How does a binder grip a surface where greasy side chains sit among acids and amides? This site, on an HTH HARE-type domain-containing protein from Pseudonocardiaceae, mixes leucine, phenylalanine and tryptophan with glutamates and asparagines across its helices and loops. Covering hydrocarbon is generally favorable, but polar groups that lose their water need new partners.

The target sequence is: MAETLTAQEVAQWMANQVSEHGELYQEDALHLIEKNFGEEFTEQKDNGSWGIASAVLKAFTSLTTETVVWVKGERYWRPREDGDAPGRSQDA

The binder is a nanobody, which starts as: QVQLVESGGGLVQPGGSLRLSCAASGFTSNDFVLGWFRQDPGKEREFVAALNWYFGSTAYADSVKGRFTISRDNAKNTLYLQMNNPKPEDTAVYYCARLERPVISEKAEEYDYWGQGTQVTVSS

Computed backbone of the complex, before any changes:
């Protein structure tokens, strides 16, 4: 029987990837989450593509509200910088 | 390269104690599990205990809960198994094993690297 992780633990792992590496691309995060933690932390989205489970993304956003931004055009997360616009999403 | 070296095995009397060590090398991240399995001749390897190096969580086989304690020394990259109140059925070769993802598994076939083993014999 495998260890059962929570969405919060996976989200903390994501936050650590951003802080340790300076960036985390969504496609890389999806691949690593499935490989390391299992398919239960992925889900099929409304457009039919696969993505990171909503529970994980919600936990990740909550953990990193003031510390991480999403770069919309390039589809990755990075630490917030002094020149960033308010809010989660930044233009590339 | 990953290397796992067990030590500390030997002869112990029932009710005594023994501590096994697994010196591990080849780390580039903490995204792994280190664990202990044991095996008698002619039997399959049996899960004993494991420690998630990333999250710090532990798991134990029911047969050893309350008697064995798994722990680590991060500075020395060493895993320990403290065996208290050992019983004759604990006699086995004990193996250190590494799983290259940070989720504990009790299935030996999921582990990627193995040490050579150390014999523990609990006398009558």
């Amino acid at each position: 029987m495998a260890e059962t992780l929570t969405a919060q633990e996976v989200a903390q792992w994501m936050a650590n990837q951003v802080s340790e590496h300076g960036e985390l691309y969504q496609e890389d995060a999806l691949h690593l989450i499935e490989k390391n933690f299992g398919e239960e932390f992925t889900e099929q989205k409304d457009n039919g593509s696969w993505g990171i489970a909503s529970a994980v993304l919600k936990a990740f956003t909550s953990l990193t509200t003031e510390t991480v931004v999403w770069v919309k055009g390039e589809r990755y997360w990075r630490p917030r910088e002094d020149g960033d616009a308010p809010g989660r999403s930044q233009d590339a | 390269q990953v290397q796992l070296v067990e030590s500390g095995g030997g002869l112990v009397q029932p009710g005594g104690s023994l501590r096994l060590s697994c010196a591990a090398s080849g780390f580039t991240s903490n995204d792994f599990v280190l664990g202990w399995f044991r095996q008698d001749p002619g039997k399959e390897r049996e899960f004993v205990a494991a420690l998630n190096w990333y999250f710090g969580s532990t798991a134990y086989a029911d047969s050893v809960k309350g008697r064995f304690t798994i722990s680590r020394d991060n500075a020395k990259n060493t895993l320990y198994l403290q065996m208290n109140n050992p019983k004759p059925e604990d006699t086995a070769v004990y193996y250190c094993a590494r799983l290259e993802r940070p989720v504990i598994s009790e299935k030996a076939e999921e582990y990627d690297y193995w040490g050579q083993g150390t014999q523990v014999t609990v006398s009558s």

Each round makes one or more swaps in the current lead, the best binder so far, within its binding loops CDR1, CDR2 and CDR3. All structures and outcomes here are computed predictions, not laboratory measurements.

What happens when the binder's CDR3 takes V to A at position 103?

Result: Predicted binding is greatly reduced. Binder V103 rests against target E3, L5 and F37, and with alanine the nanobody has no reliable placement. The lone methyl group is probably too short to fill that space.

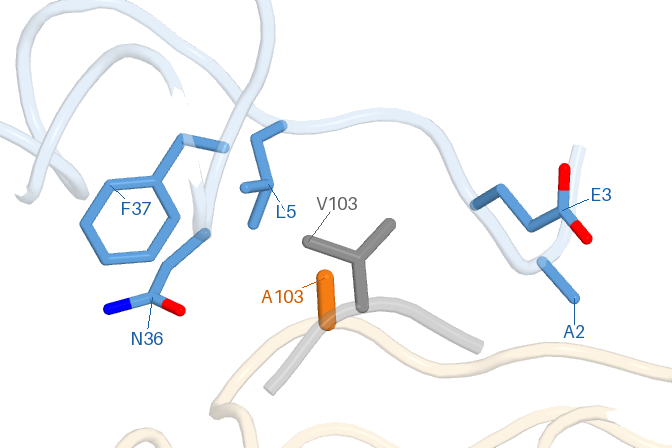
V to A at position 103, with the old side chain gray, the new one orange, and target residues including E3, L5 and F37 blue. Throughout, dashed lines are the polar contacts of just the one model drawn; the description keeps to bonds found in a majority of the models.

How does the binder fare with S to I at position 57 in CDR2 and I to L at position 104 in CDR3?

Result: It is far inferior by the score. In the current lead, binder S57 hydrogen-bonds to target E3, which binder I104 also holds through packing and backbone bonds. The variant's binding mode is uncertain. Losing the hydroxyl or moving the side-chain branch could disturb this grip, but the effects cannot be separated.

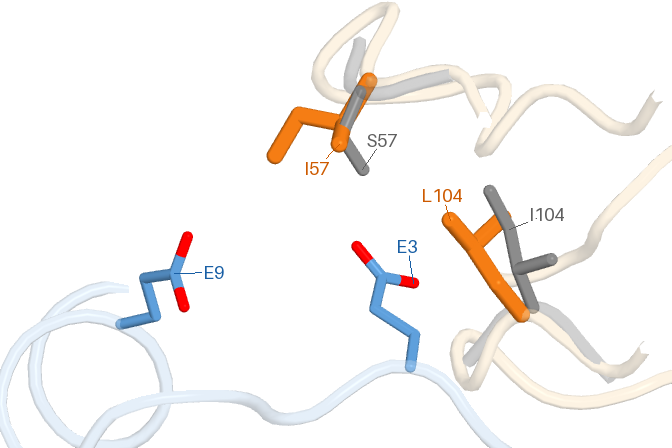
S to I at position 57 and I to L at position 104, overlaid on the earlier pose beside target E3 and E9.

What about Y to F at position 54 and A to T at position 59 in CDR2, with P to I at position 102 in CDR3?

Result: Predicted binding is improved, and all three swaps enter the current lead. Binder I102 keeps proline's contacts with target N36 and F37, reaches W13, and forms a backbone-to-backbone hydrogen bond with N36. Binder F54 stays on target W13 and trades a hydrogen bond to N16 for packing. Binder T59 only grazes target A2, while binder V103 gains target M1.

Unlike proline, isoleucine has a backbone NH to donate, which may help, though no swap can take sole credit.

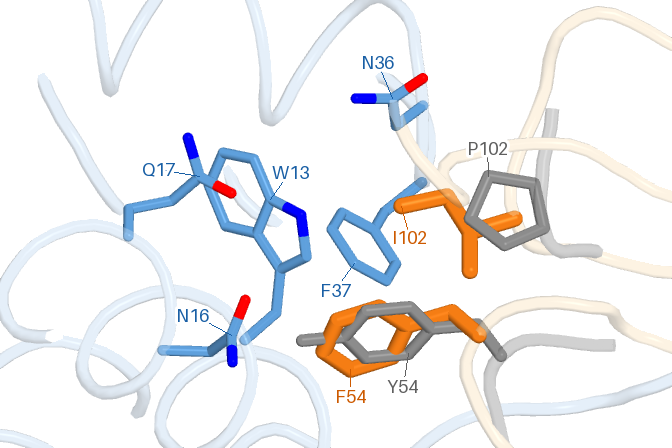
P to I at position 102 and Y to F at position 54, with target W13, N16, N36 and F37.

What follows from D to N at position 31 in CDR1, F to Y at position 54 and I to L at position 102?

Result: The variant is predicted to bind worse. Binder D31 hydrogen-bonds to target W13, whereas its replacement only brushes W13 and N36. Binder Y54 regains the bond to target N16, but binder L102 loses target W13, and binder R101 leaves target N36. A looser hold around the tryptophan may be the cost.

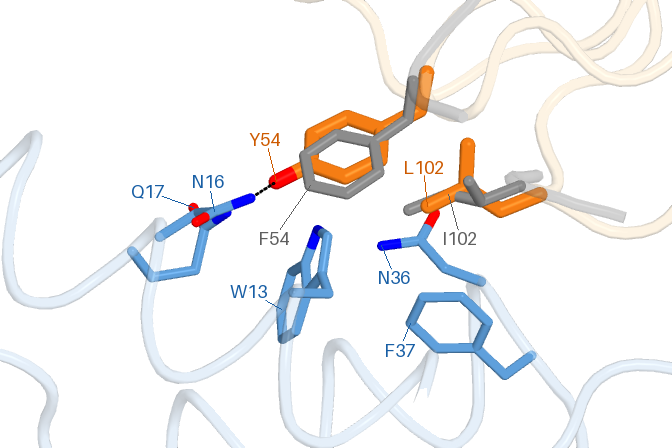
I to L at position 102 and F to Y at position 54, near target W13, N16, N36 and F37.

How does CDR3 respond to I to K at position 104 and E to V at position 106?

Result: Predicted binding is sharply reduced. Binder I104 pairs its backbone with target A2 and E3, and binder E106 lies against target A2. No dependable complex emerges after the swaps, so together they may unsettle the stretch that holds the target's N-terminus.

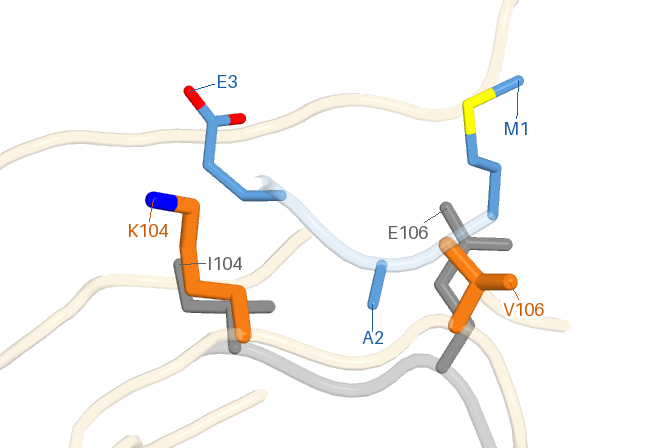
I to K at position 104 and E to V at position 106, beside target M1, A2 and E3.

What comes of D to E at position 31, R to A at position 101 and E to D at position 110?

Result: This design is far inferior by the score, and its position on the target is unresolved. In the current lead, binder D31 bonds to target W13, binder R101 leans on target N36, and binder E110 has no stable contact. Lengthening the first side chain or trimming the second could each remove support.

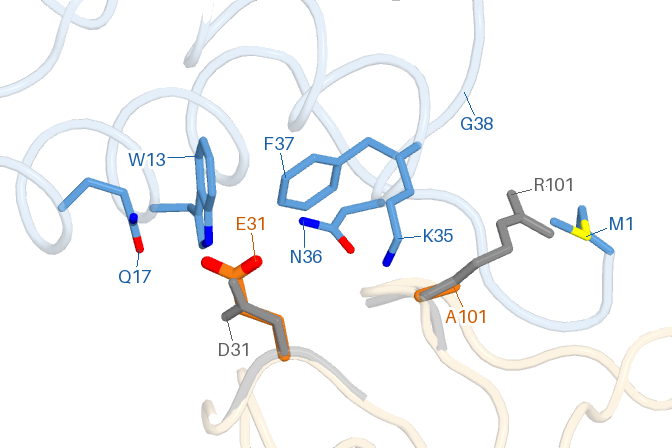
D to E at position 31 and R to A at position 101, overlaid on the earlier pose near target W13, K35 and N36.

What if F to Y at position 54 and I to L at position 102 are made with binder D31 left in place?

Result: Predicted binding is reduced. Binder Y54 bonds to target N16, and binder L102 keeps target N36 and F37 but again misses W13. Binder R101 and V103 lose target N36 and M1, respectively. The pair is thus unfavorable without any CDR1 swap, perhaps because leucine's branching fits less well than isoleucine's.

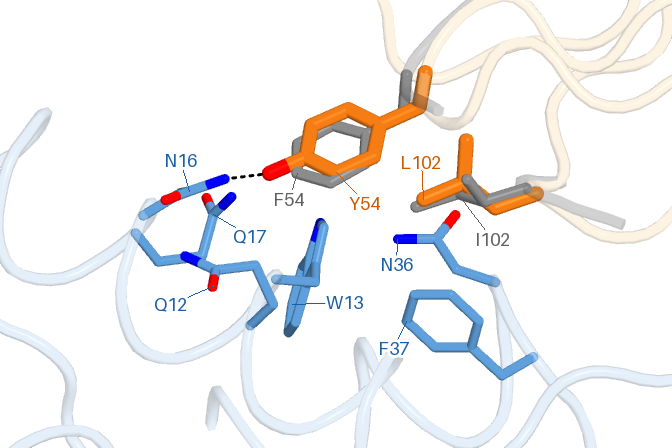
I to L at position 102 and F to Y at position 54, among target Q12, W13, N16, N36 and F37.

Where do I to R at position 102 and I to L at position 104 take the design?

Result: It is predicted to bind far worse, with no trustworthy arrangement on the target. Binder I102 sits against target W13, N36 and F37, a largely aromatic patch that may not accommodate arginine's length and charge. The other swap alters a residue holding target E3, so it may share the blame.

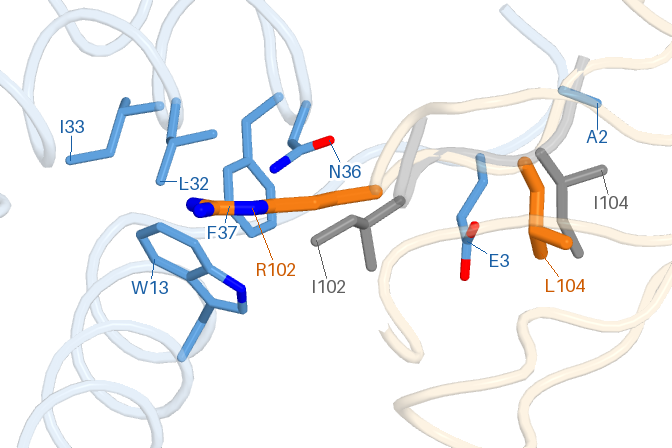
I to R at position 102 and I to L at position 104, overlaid on the earlier pose with target E3, W13, N36 and F37.

What does V to K at position 103 do?

Result: The variant is superior by the score and becomes the current lead. Of valine's contacts with target M1, E3, L5 and F37, binder K103 keeps only L5, but it adds a salt bridge to target E40 and a backbone bond to target N36. Binder I102 also gains backbone bonding to that asparagine.

Lysine seems to suit this spot by laying its hydrocarbon stem on a leucine while its charged tip reaches an acid. That apparently outweighs the losses: binder F55 leaves target L5, binder E106 leaves target A2, and binder I104 stops pairing with the backbone of target E3.

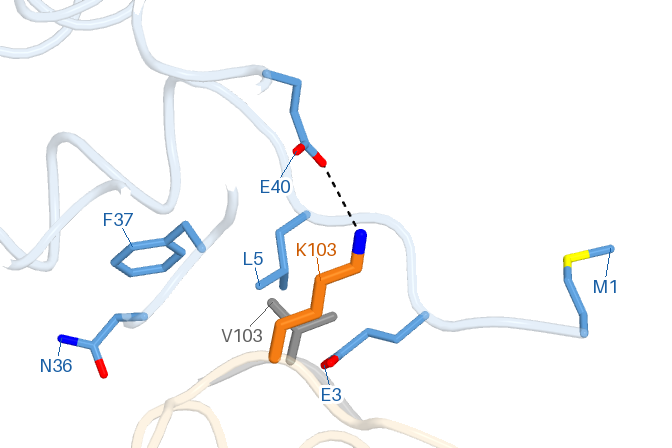
V to K at position 103, with target L5, N36, F37 and E40.

How does N to D at position 52 play out in CDR2?

Result: Predicted binding is reduced. Binder N52 hydrogen-bonds to target E3, while D52 finds no lasting partner, and binder S57 and I104 lose contacts with that glutamate too. Replacing an amide donor with a negative charge probably repels it.

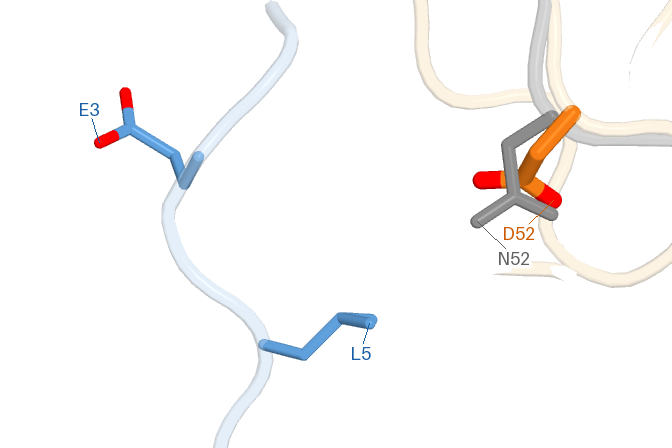
N to D at position 52, near target E3 and L5.

And what of S to W at position 57?

Result: The design is predicted to bind worse. Binder W57 spreads over target E3, L5 and E9, but serine's hydrogen bond to E3 disappears, as do contacts to it from binder N52 and I104. The large ring may displace more than its packing repays.

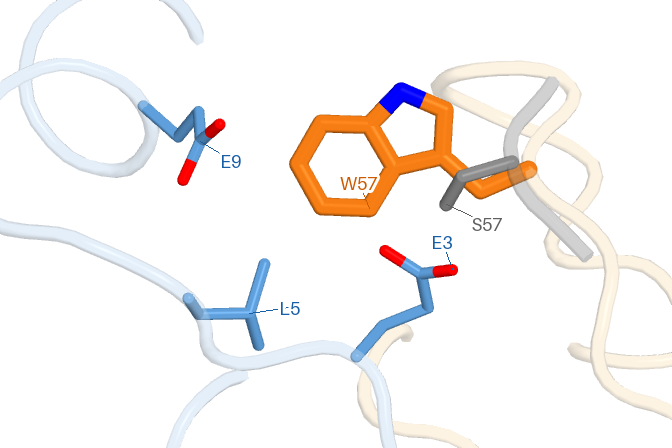
S to W at position 57, with target E3, L5 and E9.

What is the effect of F to W at position 54, T to S at position 59 and R to Q at position 101?

Result: By the score, this combination is far inferior. Binder F54 covers target W13 and N16, binder R101 meets target N36, and binder T59 only skims target M1 and E3. The variant cannot be placed with confidence, so crowding by the larger ring is just one possible cause.

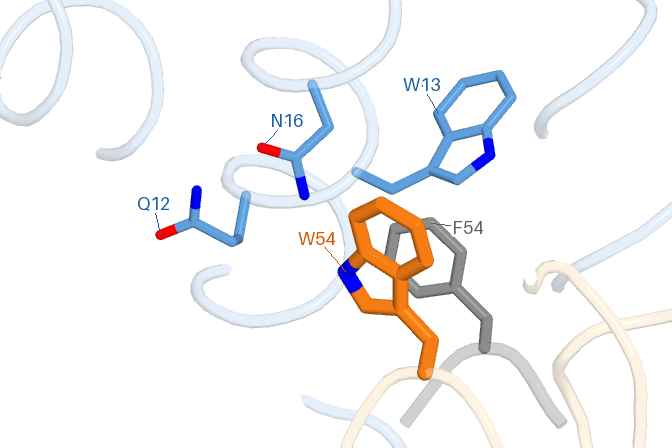
F to W at position 54, beside target Q12, W13 and N16.

How do N to D at position 52 and F to T at position 54 behave together?

Result: Predicted binding is greatly reduced, and no clear binding mode remains. The aspartate is already unfavorable alone, where it loses target E3. Threonine probably compounds this by removing the ring that covers target W13 and N16.

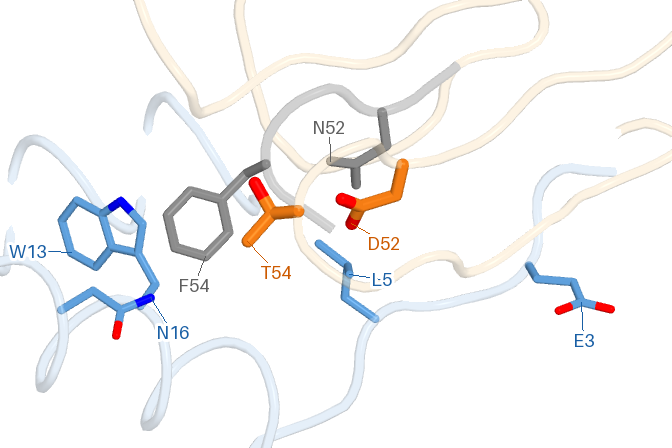
N to D at position 52 and F to T at position 54, with target E3, L5, W13 and N16.

What happens with K to R at position 103?

Result: The variant is predicted to bind far worse. Binder R103 still touches target L5 and forms the salt bridge to E40, and it adds bonds to the target backbone at E3 and F37. Binder F55 and I104 even recover earlier contacts. However, binder positions 102 and 103 both lose backbone bonding to target N36. Arginine's broad tip may pull the loop out of register, though the contacts hardly explain so large a drop.

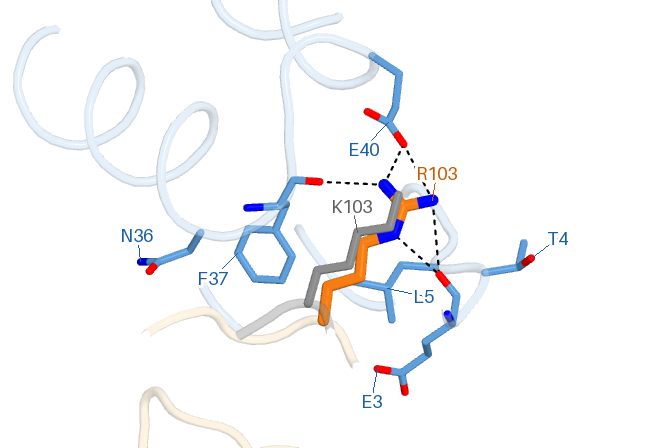
K to R at position 103, among target E3, L5, N36, F37 and E40.

How about R to L at position 101?

Result: Predicted binding is reduced by a wide margin. Binder R101 lies against target N36, and with leucine the modelled complex becomes unreliable. A long, charged side chain may suit this polar edge or support the loop's shape, but its contact alone does not settle why.

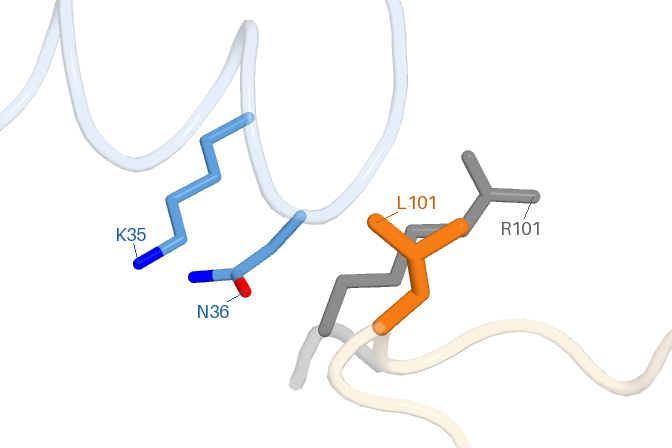
R to L at position 101, beside target K35 and N36.

What do F to Y at position 54 and S to F at position 57 bring?

Result: Predicted binding is improved, and both swaps join the current lead. The nanobody shifts, with binder F57 lying across target E3, T4, L5 and E9 in place of serine's hydrogen bond. Binder Y54 keeps target W13 and bonds to N16, binder F55 regains target L5, and binder D31 moves from target W13 to N36. Binder N52 loses its bond to target E3, and binder I102 leaves target W13.

Phenylalanine may fit where tryptophan is too bulky, but the tyrosine arrives with it, so the gain belongs to the pair.

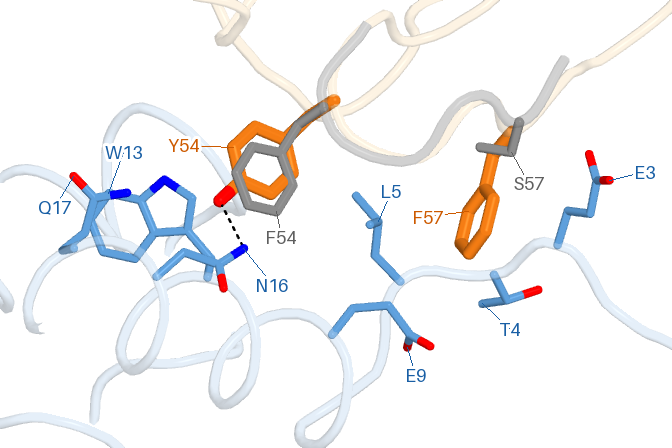
S to F at position 57 and F to Y at position 54, with target E3, T4, L5, E9, W13 and N16.

How does the design fare with D to Y at position 31 and F to K at position 57?

Result: It is inferior by the score. Binder Y31 exchanges target N36 for hydrogen bonds to W13 and Q17, and binder E106 gains target M1. Binder K57 forms a salt bridge with target E9 and bonds to the backbone of T4, but gives up L5. The new polar contacts may not repay the lost packing and the cost of shedding water.

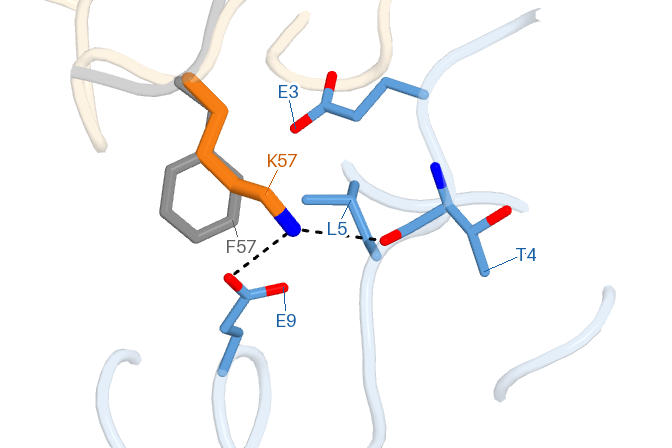
F to K at position 57, near target E3, T4, L5 and E9.

What does F to V at position 55 do in CDR2?

Result: The design is predicted to bind far worse. Binder F55 nestles against target L5, E9 and F37, whereas valine only grazes L5 and E9. Binder Y54 trades its bond to target N16 for the backbone of E9 and W13, and binder D31 returns from target N36 to W13. Valine likely leaves a hydrophobic gap that these adjustments cannot offset.

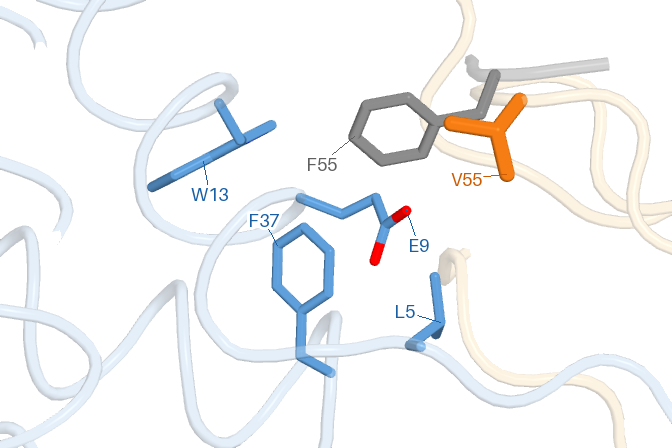
F to V at position 55, with target L5, E9, W13 and F37.

The best design overall carries S to F at position 57, A to T at position 59, P to I at position 102 and V to K at position 103, with its original Y54 restored. It is predicted to bind far better than the start, and its interface is modelled with confidence.

Its sequence is: QVQLVESGGGLVQPGGSLRLSCAASGFTSNDFVLGWFRQDPGKEREFVAALNWYFGFTTYADSVKGRFTISRDNAKNTLYLQMNNPKPEDTAVYYCARLERIKISEKAEEYDYWGQGTQVTVSS

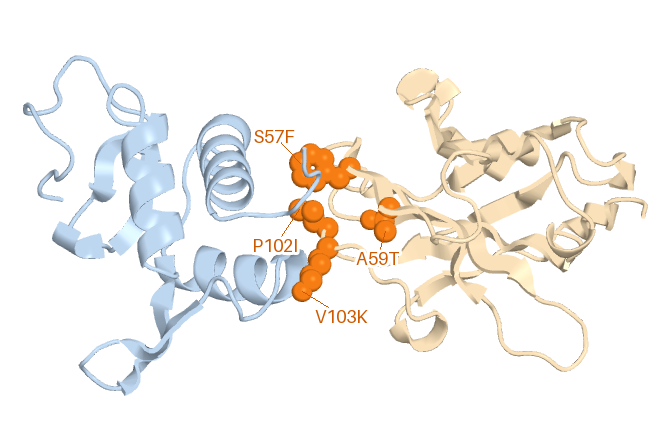
The whole final complex, with the target pale blue, the binder pale orange, and side chains that differ from the start as orange spheres.

For this target, the predictions favor an aromatic CDR2: binder F55 against target L5, E9 and F37, binder F57 along target E3 to L5, and binder Y54 on target W13 and N16. In CDR3 they favor isoleucine at 102 and lysine at 103, which cover target L5 and F37 and pair their backbones with N36, while the lysine reaches target E40. Binder D31 and R101 also meet target N36, and the backbones of binder T58 and E100 bond to target E3 and K35, respectively.

The predictions disfavor small side chains at binder positions 55 and 103, arginine at 103, leucine at 101, aspartate at 52 and tryptophan at 57. Binder I104 also seems worth keeping, although it is only ever swapped alongside other residues. Added contacts and salt bridges do not guarantee a gain, and the favored designs cover the hydrophobic patch while preserving the backbone bonds to target N36.